Nanobody recognition of a TusA family sulfurtransferase

The target is a sulfurtransferase TusA family protein from Spirochaetales.

Target sequence: MKRIDTSGLSCPEPVIMTKKAVKGLDGGIEVVVDNVASRENVTRFLEATGFTVERIEEGKGWLLKASRS

Starting nanobody (VHH), numbered sequentially rather than by an antibody scheme: EVQLVESGGGLVQAGGSLRLSCAASGSVSSFFLSRWYRQAPGKQRELVASIYSDGDTYYVDSVKGRFTISRDNAENTLYLQMNSLKPEDTAVYYCWDLPIYPTPPSYWGQGTQVTVSS

Folding the sequences together gives this model.
């Protein structure tokens, strides 16, 4: 399971990192986000590109677990 | 608020070409994912092509090699070049752009009619 951490980054960087990470990926991905804008934008991007996303609270942020639907 | 306005449609003979344009009003600062969809009468809206901010593109198999999606970031305009048109391409064509928080969920414009006669 691939995992990337976008903590400390602001728009547009979390989505850019996620796009790069899913390119050529057959499996799922986990994305750590630390703010609401990143949470929403990464989720929107993943769902638009064919993933189902589960949002798990981790400390003051979230882990976004994405799997192919 | 973002509005998407499609243009460039029309009536064309099979084998012909058209170039569709999509202008965004209210401007978003980045386009991470933009798409063209189409809807024929009595059918569901279907994906035609996608373009990502890094230039990656995807096409549905039925248009691959005939259609080219492109974007002009300076003009904030999305394009669809349609070549070798077939009657099966007849539909209303819609552009779409991934909304960026806090922008509300996306919405559809009126579209632009493409009619391909045999």
């Amino acid at each position: 399971m691939k995992r990337i951490d976008t903590s400390g980054l602001s728009c547009p960087e979390p989505v850019i990192m996620t796009k790069k990470a899913v390119k050529g990926l057959d499996g799922g991905i986990e994305v750590v986000v630390d703010n609401v804008a990143s949470r929403e934008n990464v989720t929107r991007f993943l769902e638009a590109t064919g993933f189902t996303v589960e949002r798990i609270e981790e400390g003051k942020g979230w882990l976004l677990k994405a799997s192919r639907s | 608020e973002v509005q998407l306005v499609e243009s460039g449609g029309g009536l064309v003979q099979a084998g012909g070409s058209l170039r569709l344009s999509c202008a965004a009003s209210g401007s978003v600062s980045s386009f991470f994912l933009s798409r063209w969809y189409r809807q024929a009468p009595g059918k569901q809206r279907e994906l035609v092509a996608s373009i990502y901010s890094d230039g990656d593109t995807y096409y549905v198999d039925s248009v691959k090699g005939r259609f080219t999606i492109s974007r002009d970031n300076a003009e904030n305009t999305l394009y669809l070049q349609m070549n070798s048109l077939k009657p099966e391409d007849t539909a209303v064509y819609y552009c779409w752009d991934l909304p960026i928080y806090p922008t509300p969920p996306s919405y559809w414009g009126q579209g632009t009619q493409v009619t391909v006669s045999s």

All structures and outcomes below are computed predictions, and none has been confirmed by experiment.

1. The first mutant carries D54->W in CDR2, where the aspartate forms a salt bridge with target K19. The substitution likely disfavors complex formation, and the starting design remains the incumbent, the best design so far. The tryptophan lies against target P12 and I16, and binder I100 reaches target C11, but binder D56 and L98 part from target K23 and F45, respectively. The added nonpolar contact apparently does not repay the lost charge pairing.

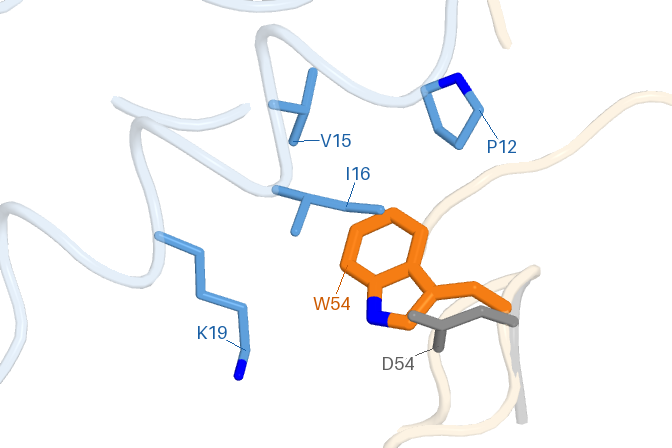
D54->W near target P12, V15, I16 and K19, with the old binder laid onto the new pose; the old side chain is gray, the new one orange and target residues blue. Dashes in these pictures mark polar contacts in a single prediction; only those that persist from model to model count as bonds in the text.

2. R35->V shortens a CDR1 residue that donates a hydrogen bond to the backbone of target A48. In summary, the prediction is a large setback. The mutant cannot be placed on the target with confidence. Valine has neither the reach nor the polar group to make that bond, which plausibly contributes to the loss.

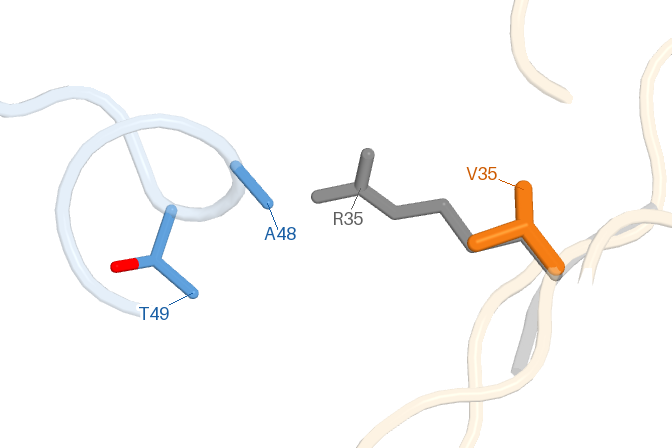
R35->V beside target A48 and T49, with the mutant laid onto the earlier pose.

3. Consider P99->Y in CDR3, where the proline backbone accepts a hydrogen bond from target R44. Relative to the incumbent, predicted affinity is lowered. Tyrosine keeps the bond, and binder Y101 gains contact with target R44, so the contacts do not explain the decline. The proline ring may help by restricting the shape of the loop.

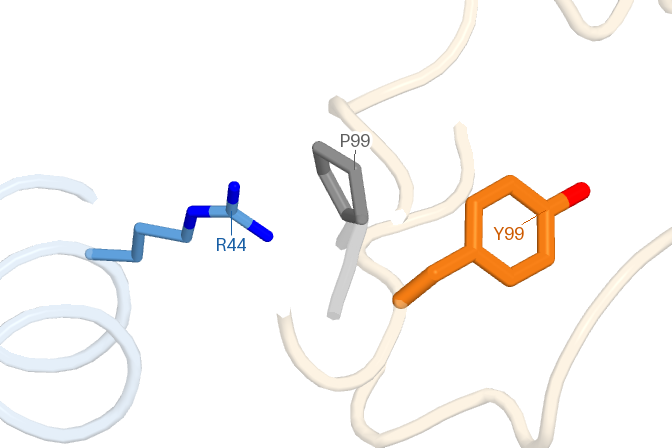
P99->Y beside target R44.

4. L33->R puts a long, charged side chain at a CDR1 position that only grazes target A48 and T49. It likely disfavors complex formation strongly. No reliable binding arrangement emerges. A positive charge may be hard to accommodate near binder R35 and target R44, or the leucine may support the binder's own structure.

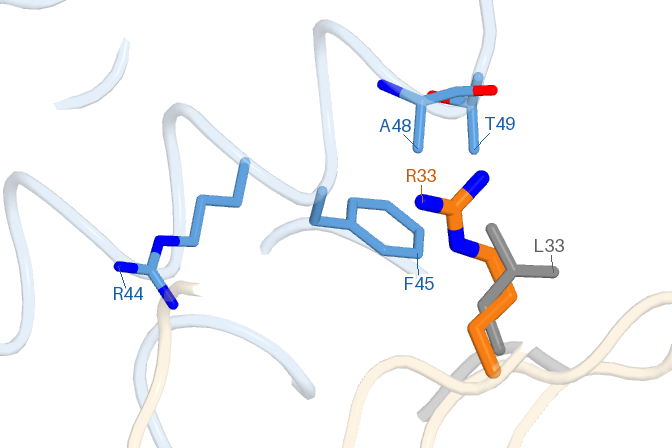
L33->R near target R44, F45, A48 and T49, with the mutant laid onto the earlier pose.

5. L98->G removes a CDR3 side chain that rests against target R44 and F45. The computed result is a large setback, and the position of the binder becomes uncertain. Glycine gives up nonpolar surface and also frees the backbone, and either effect could unsettle this part of the interface.

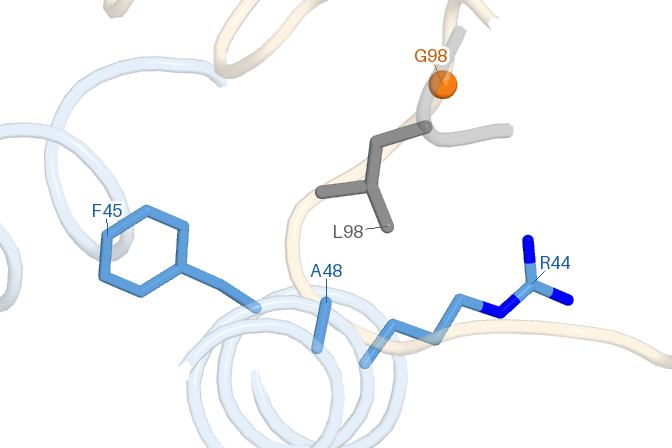
L98->G near target R44, F45 and A48, with the mutant laid onto the earlier pose.

6. Consider L98->Y, which exchanges the same leucine, against target R44 and F45, for an aromatic ring. Predicted affinity falls far below that of the incumbent, and no dependable complex is found. Taken with the glycine mutant, this suggests a site that suits a medium-sized aliphatic group and has little room for a longer, rigid one.

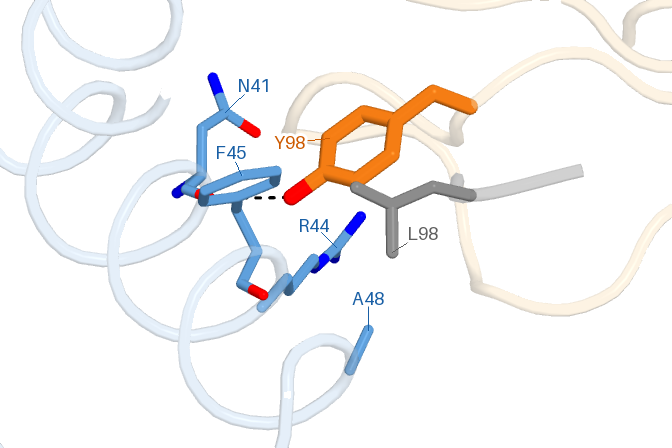
L98->Y near target N41, R44, F45 and A48.

7. I100->Y enlarges a CDR3 residue that contacts target N41. The substitution likely leaves complex formation about the same, and isoleucine is retained. Tyrosine keeps that contact and extends to target C11 and P12, while binder D56 loses its salt bridge to target K23 and binder L98 leaves target F45. There seems to be room for a ring here, though no net reward for it.

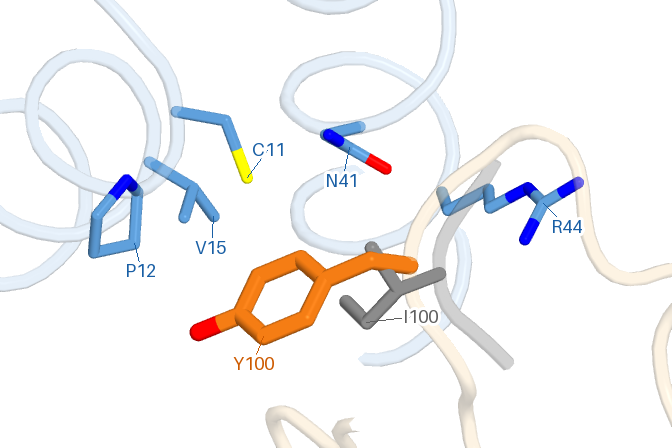
I100->Y near target C11, P12, V15, N41 and R44.

8. F32->L replaces a CDR1 ring that sits against target P12, V15 and I16. The prediction is an improvement, and this mutant becomes the incumbent. Leucine keeps target V15 but trades P12 and I16 for N41 and R44. Binder D54 now also rests against target K19, and binder I100 against target C11, while binder D56 and L98 lose target K23 and F45, respectively. The smaller, branched side chain probably fits better between the helical segments bearing target V15 and N41. The same losses at K23 and F45 have now accompanied a setback, a neutral change and a gain, so they do not appear decisive.

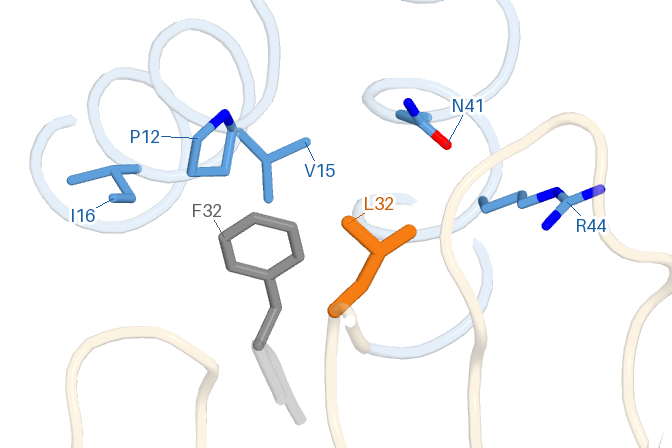
F32->L among target P12, V15, I16, N41 and R44.

9. Consider P105->E, at a CDR3 proline that lies against target R44. Relative to the new incumbent, predicted affinity is essentially neither raised nor lowered, and proline stays. The glutamate only brushes the arginine and forms no salt bridge. Placing opposite charges near each other does not ensure a geometry in which they pair.

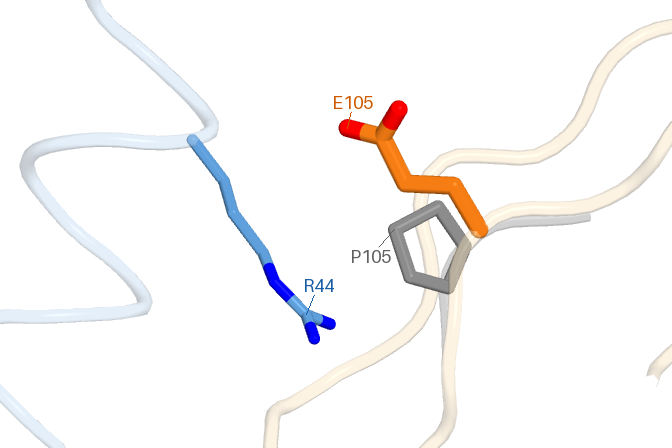
P105->E beside target R44.

10. D54->W is now made alongside binder L32, with the aspartate both touching target K19 and pairing with its charge. It likely disfavors complex formation. The indole spreads over target P12, V15, I16 and K19, but the salt bridge is gone, as is the packing of binder L32 against target R44 and of binder D56 against target K19. In both backgrounds, broader nonpolar coverage seems a poor exchange for the carboxylate.

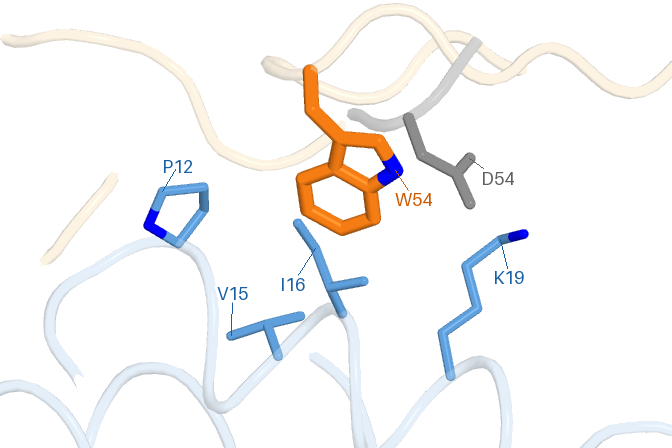
D54->W near target P12, V15, I16 and K19.

11. P102->Y alters a CDR3 proline that makes only glancing contact with target R44. The predicted outcome is a large setback, with no trustworthy placement of the binder. So little direct contact cannot readily account for the effect. The proline may instead hold the turn that presents its neighbors, binder Y101 and T103, to the target.

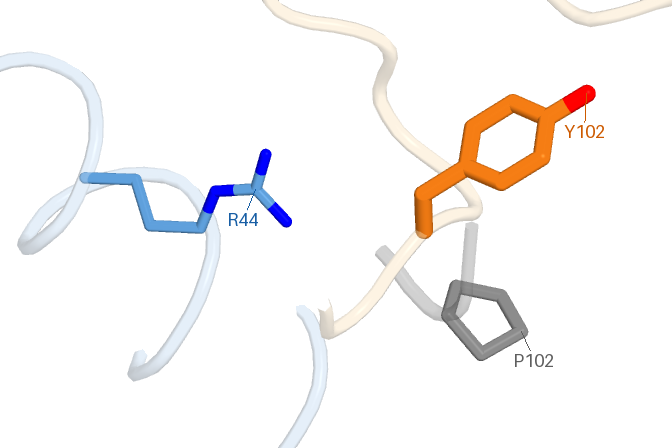
P102->Y beside target R44.

12. Consider S53->I in CDR2, where the small polar serine scarcely reaches target I16. Relative to the incumbent, predicted affinity is raised, and I53 is carried forward with L32. Isoleucine settles against target P12 and I16 with no contact lost elsewhere. The likely benefit is burial of the nonpolar patch that binder F32 once touched. Tryptophan at binder position 54 also reaches this patch, but isoleucine at 53 does so while sparing the salt bridge to target K19.

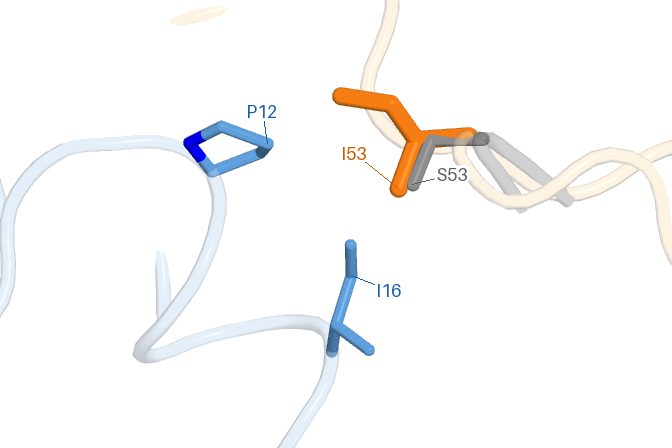
S53->I beside target P12 and I16.

13. D54->E lengthens the acidic CDR2 side chain, which now touches target I16 and K19 and forms a salt bridge with the latter. It likely leaves complex formation largely unaffected, so aspartate is kept. Glutamate reproduces these interactions, although binder D56 no longer packs against target K19. Charge appears to matter more here than exact length.

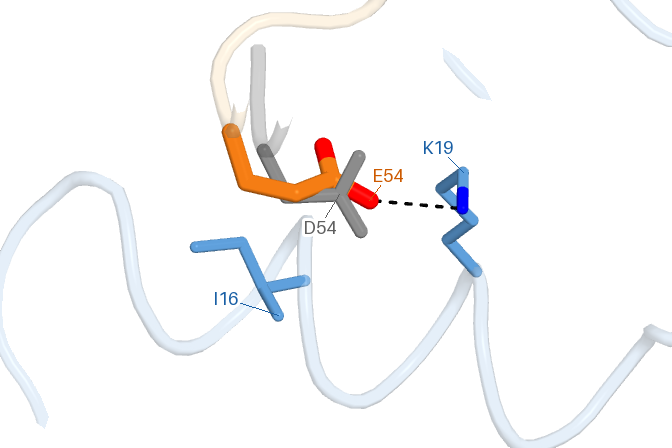
D54->E beside target I16 and K19.

14. P104->V replaces another CDR3 proline that lightly touches target R44. In summary, a setback is predicted. Valine touches the arginine just as lightly, while binder L32 loses contact with it. Since the two side chains are similar in size and both nonpolar, the loss of proline's backbone constraint is a plausible cause.

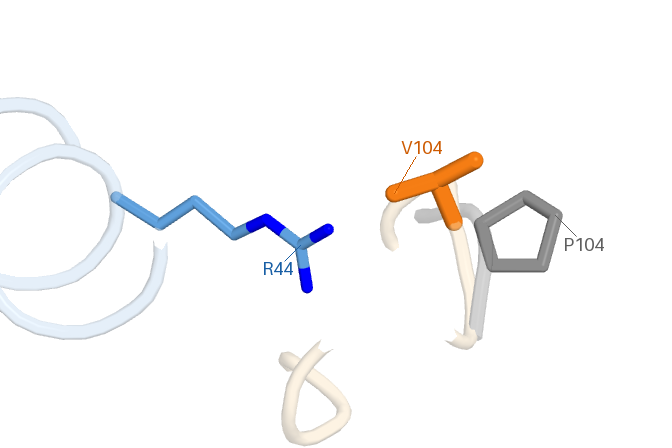
P104->V beside target R44.

15. Consider R35->Y, at the CDR1 arginine that bonds to the backbone of target A48. Predicted affinity is lowered relative to the incumbent. Tyrosine also forms a hydrogen bond to that backbone, so the bond alone does not explain the preference for arginine, whose charge or flexibility may contribute. The penalty is smaller than that of valine, which cannot make the bond, although those mutants arise from different incumbents.

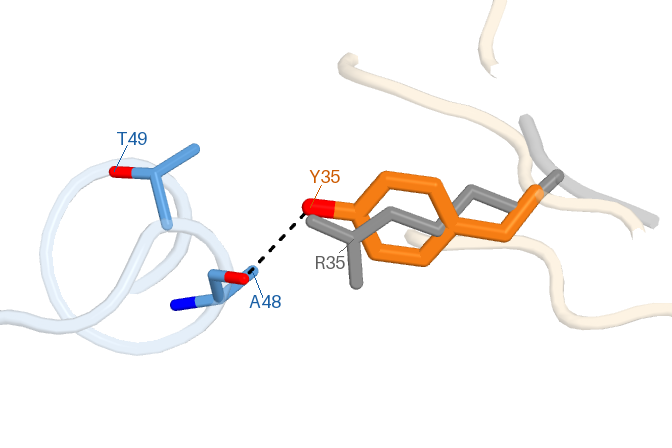
R35->Y beside target A48 and T49.

16. D56->E extends a CDR2 aspartate that lies against target K19 and pairs with its charge. The substitution likely makes little difference to complex formation and is not adopted. Glutamate preserves these interactions and adds a salt bridge to target K23. Such a pair may yield little once the costs of shedding water and ordering flexible side chains are paid.

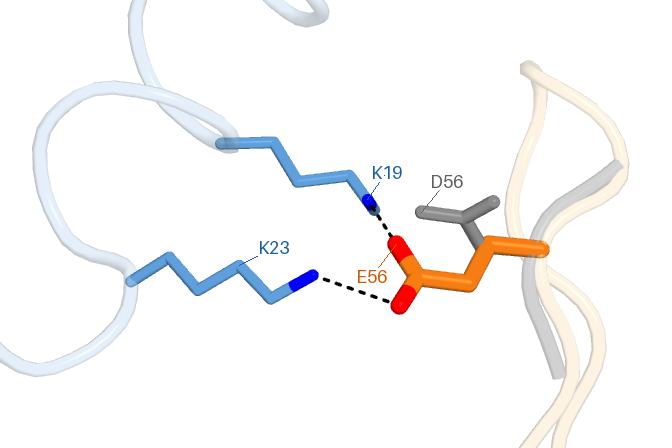
D56->E beside target K19 and K23.

17. W96->M changes a residue at the base of CDR3 that has marginal contact with target A48. The computed result is a setback. Methionine makes no persistent contact with the target. Little direct interaction is at stake, so the broad indole may serve mainly to brace the surrounding binder residues.

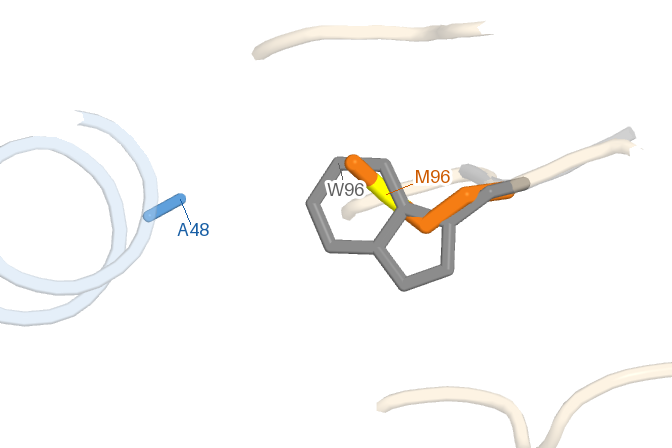
W96->M near target A48.

18. Consider P104->Y, which puts an aromatic residue in place of the CDR3 proline grazing target R44. Relative to the incumbent, expected affinity is lowered. New backbone hydrogen bonds join binder Y104 and Y101 to target R44 and binder I100 to target N41, and binder P102 meets target A37. However, binder Y101 leaves target V36 and A37, and binder L32 leaves target R44. Both replacements at 104 cost this L32 contact, suggesting that proline maintains an arrangement worth more than the added hydrogen bonds.

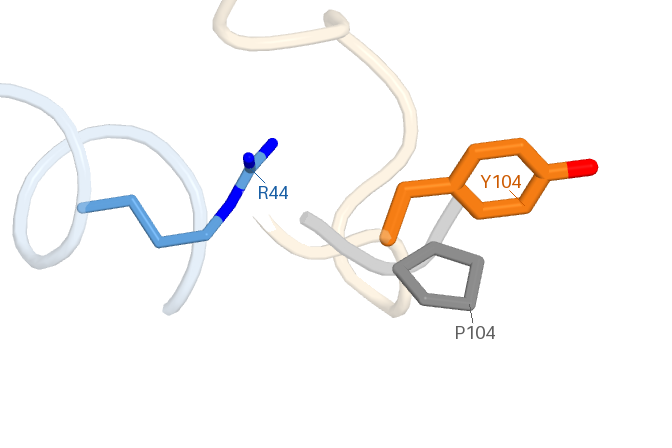
P104->Y beside target R44.

19. D54->G deletes the CDR2 side chain that touches target I16 and forms a salt bridge with target K19. It likely disfavors complex formation. Glycine has no lasting contact with the target. Both a very large and a very small uncharged residue fare worse here while glutamate is tolerated, which points to the negative charge as the useful feature.

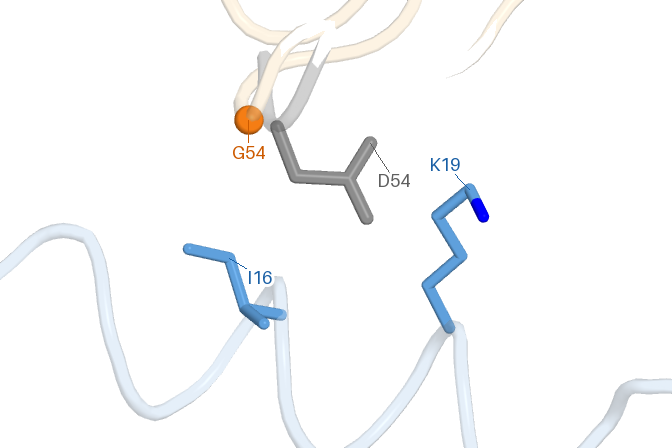
D54->G near target I16 and K19.

The best design overall carries F32->L and S53->I. Its interface is modelled with confidence, and it is predicted to bind far better than the starting nanobody.

Final sequence: EVQLVESGGGLVQAGGSLRLSCAASGSVSSFLLSRWYRQAPGKQRELVASIYIDGDTYYVDSVKGRFTISRDNAENTLYLQMNSLKPEDTAVYYCWDLPIYPTPPSYWGQGTQVTVSS

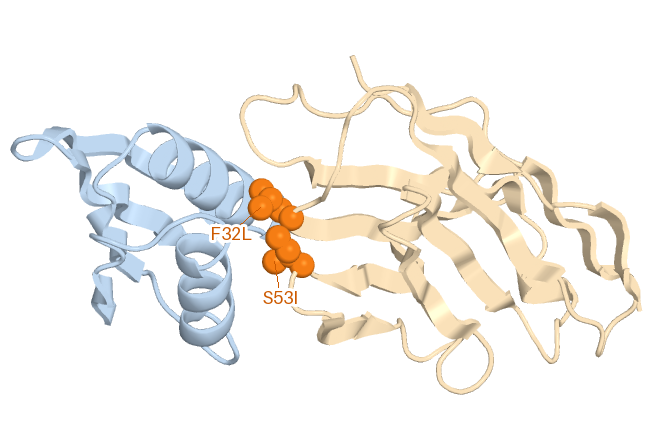
The whole final complex, with the target pale blue, the binder pale orange and the side chains introduced by F32->L and S53->I as orange spheres.

The predictions favor a binder that covers this target's nonpolar surface with moderately sized aliphatic groups while preserving the nearby polar interactions. Leucine at binder position 32 fits against target V15, N41 and R44, and isoleucine at 53 covers target P12 and I16. Leucine at 98, against target R44, is strongly preferred to glycine or tyrosine. Acidic residues at binder 54 and 56 pair with target K19, with aspartate and glutamate serving about equally, and arginine is the best residue tried at 35 for engaging the backbone of target A48. Binder Y52 contacts target K19 and F45, and binder Y101 contacts target V36, A37, E40 and N41, though neither is tested by substitution.

The predictions also favor an intact CDR3 loop, which offers the backbones of binder P99 and T103 to target R44. Prolines at 99, 102 and 104 are best kept, whereas 105 tolerates glutamate and 100 tolerates tyrosine. The changes to avoid are those that trade the charge at binder 54 for bulk, shorten R35 to a nonpolar stub, or treat binder L33, W96, P102 and P104 as dispensable because they make so little contact with the target.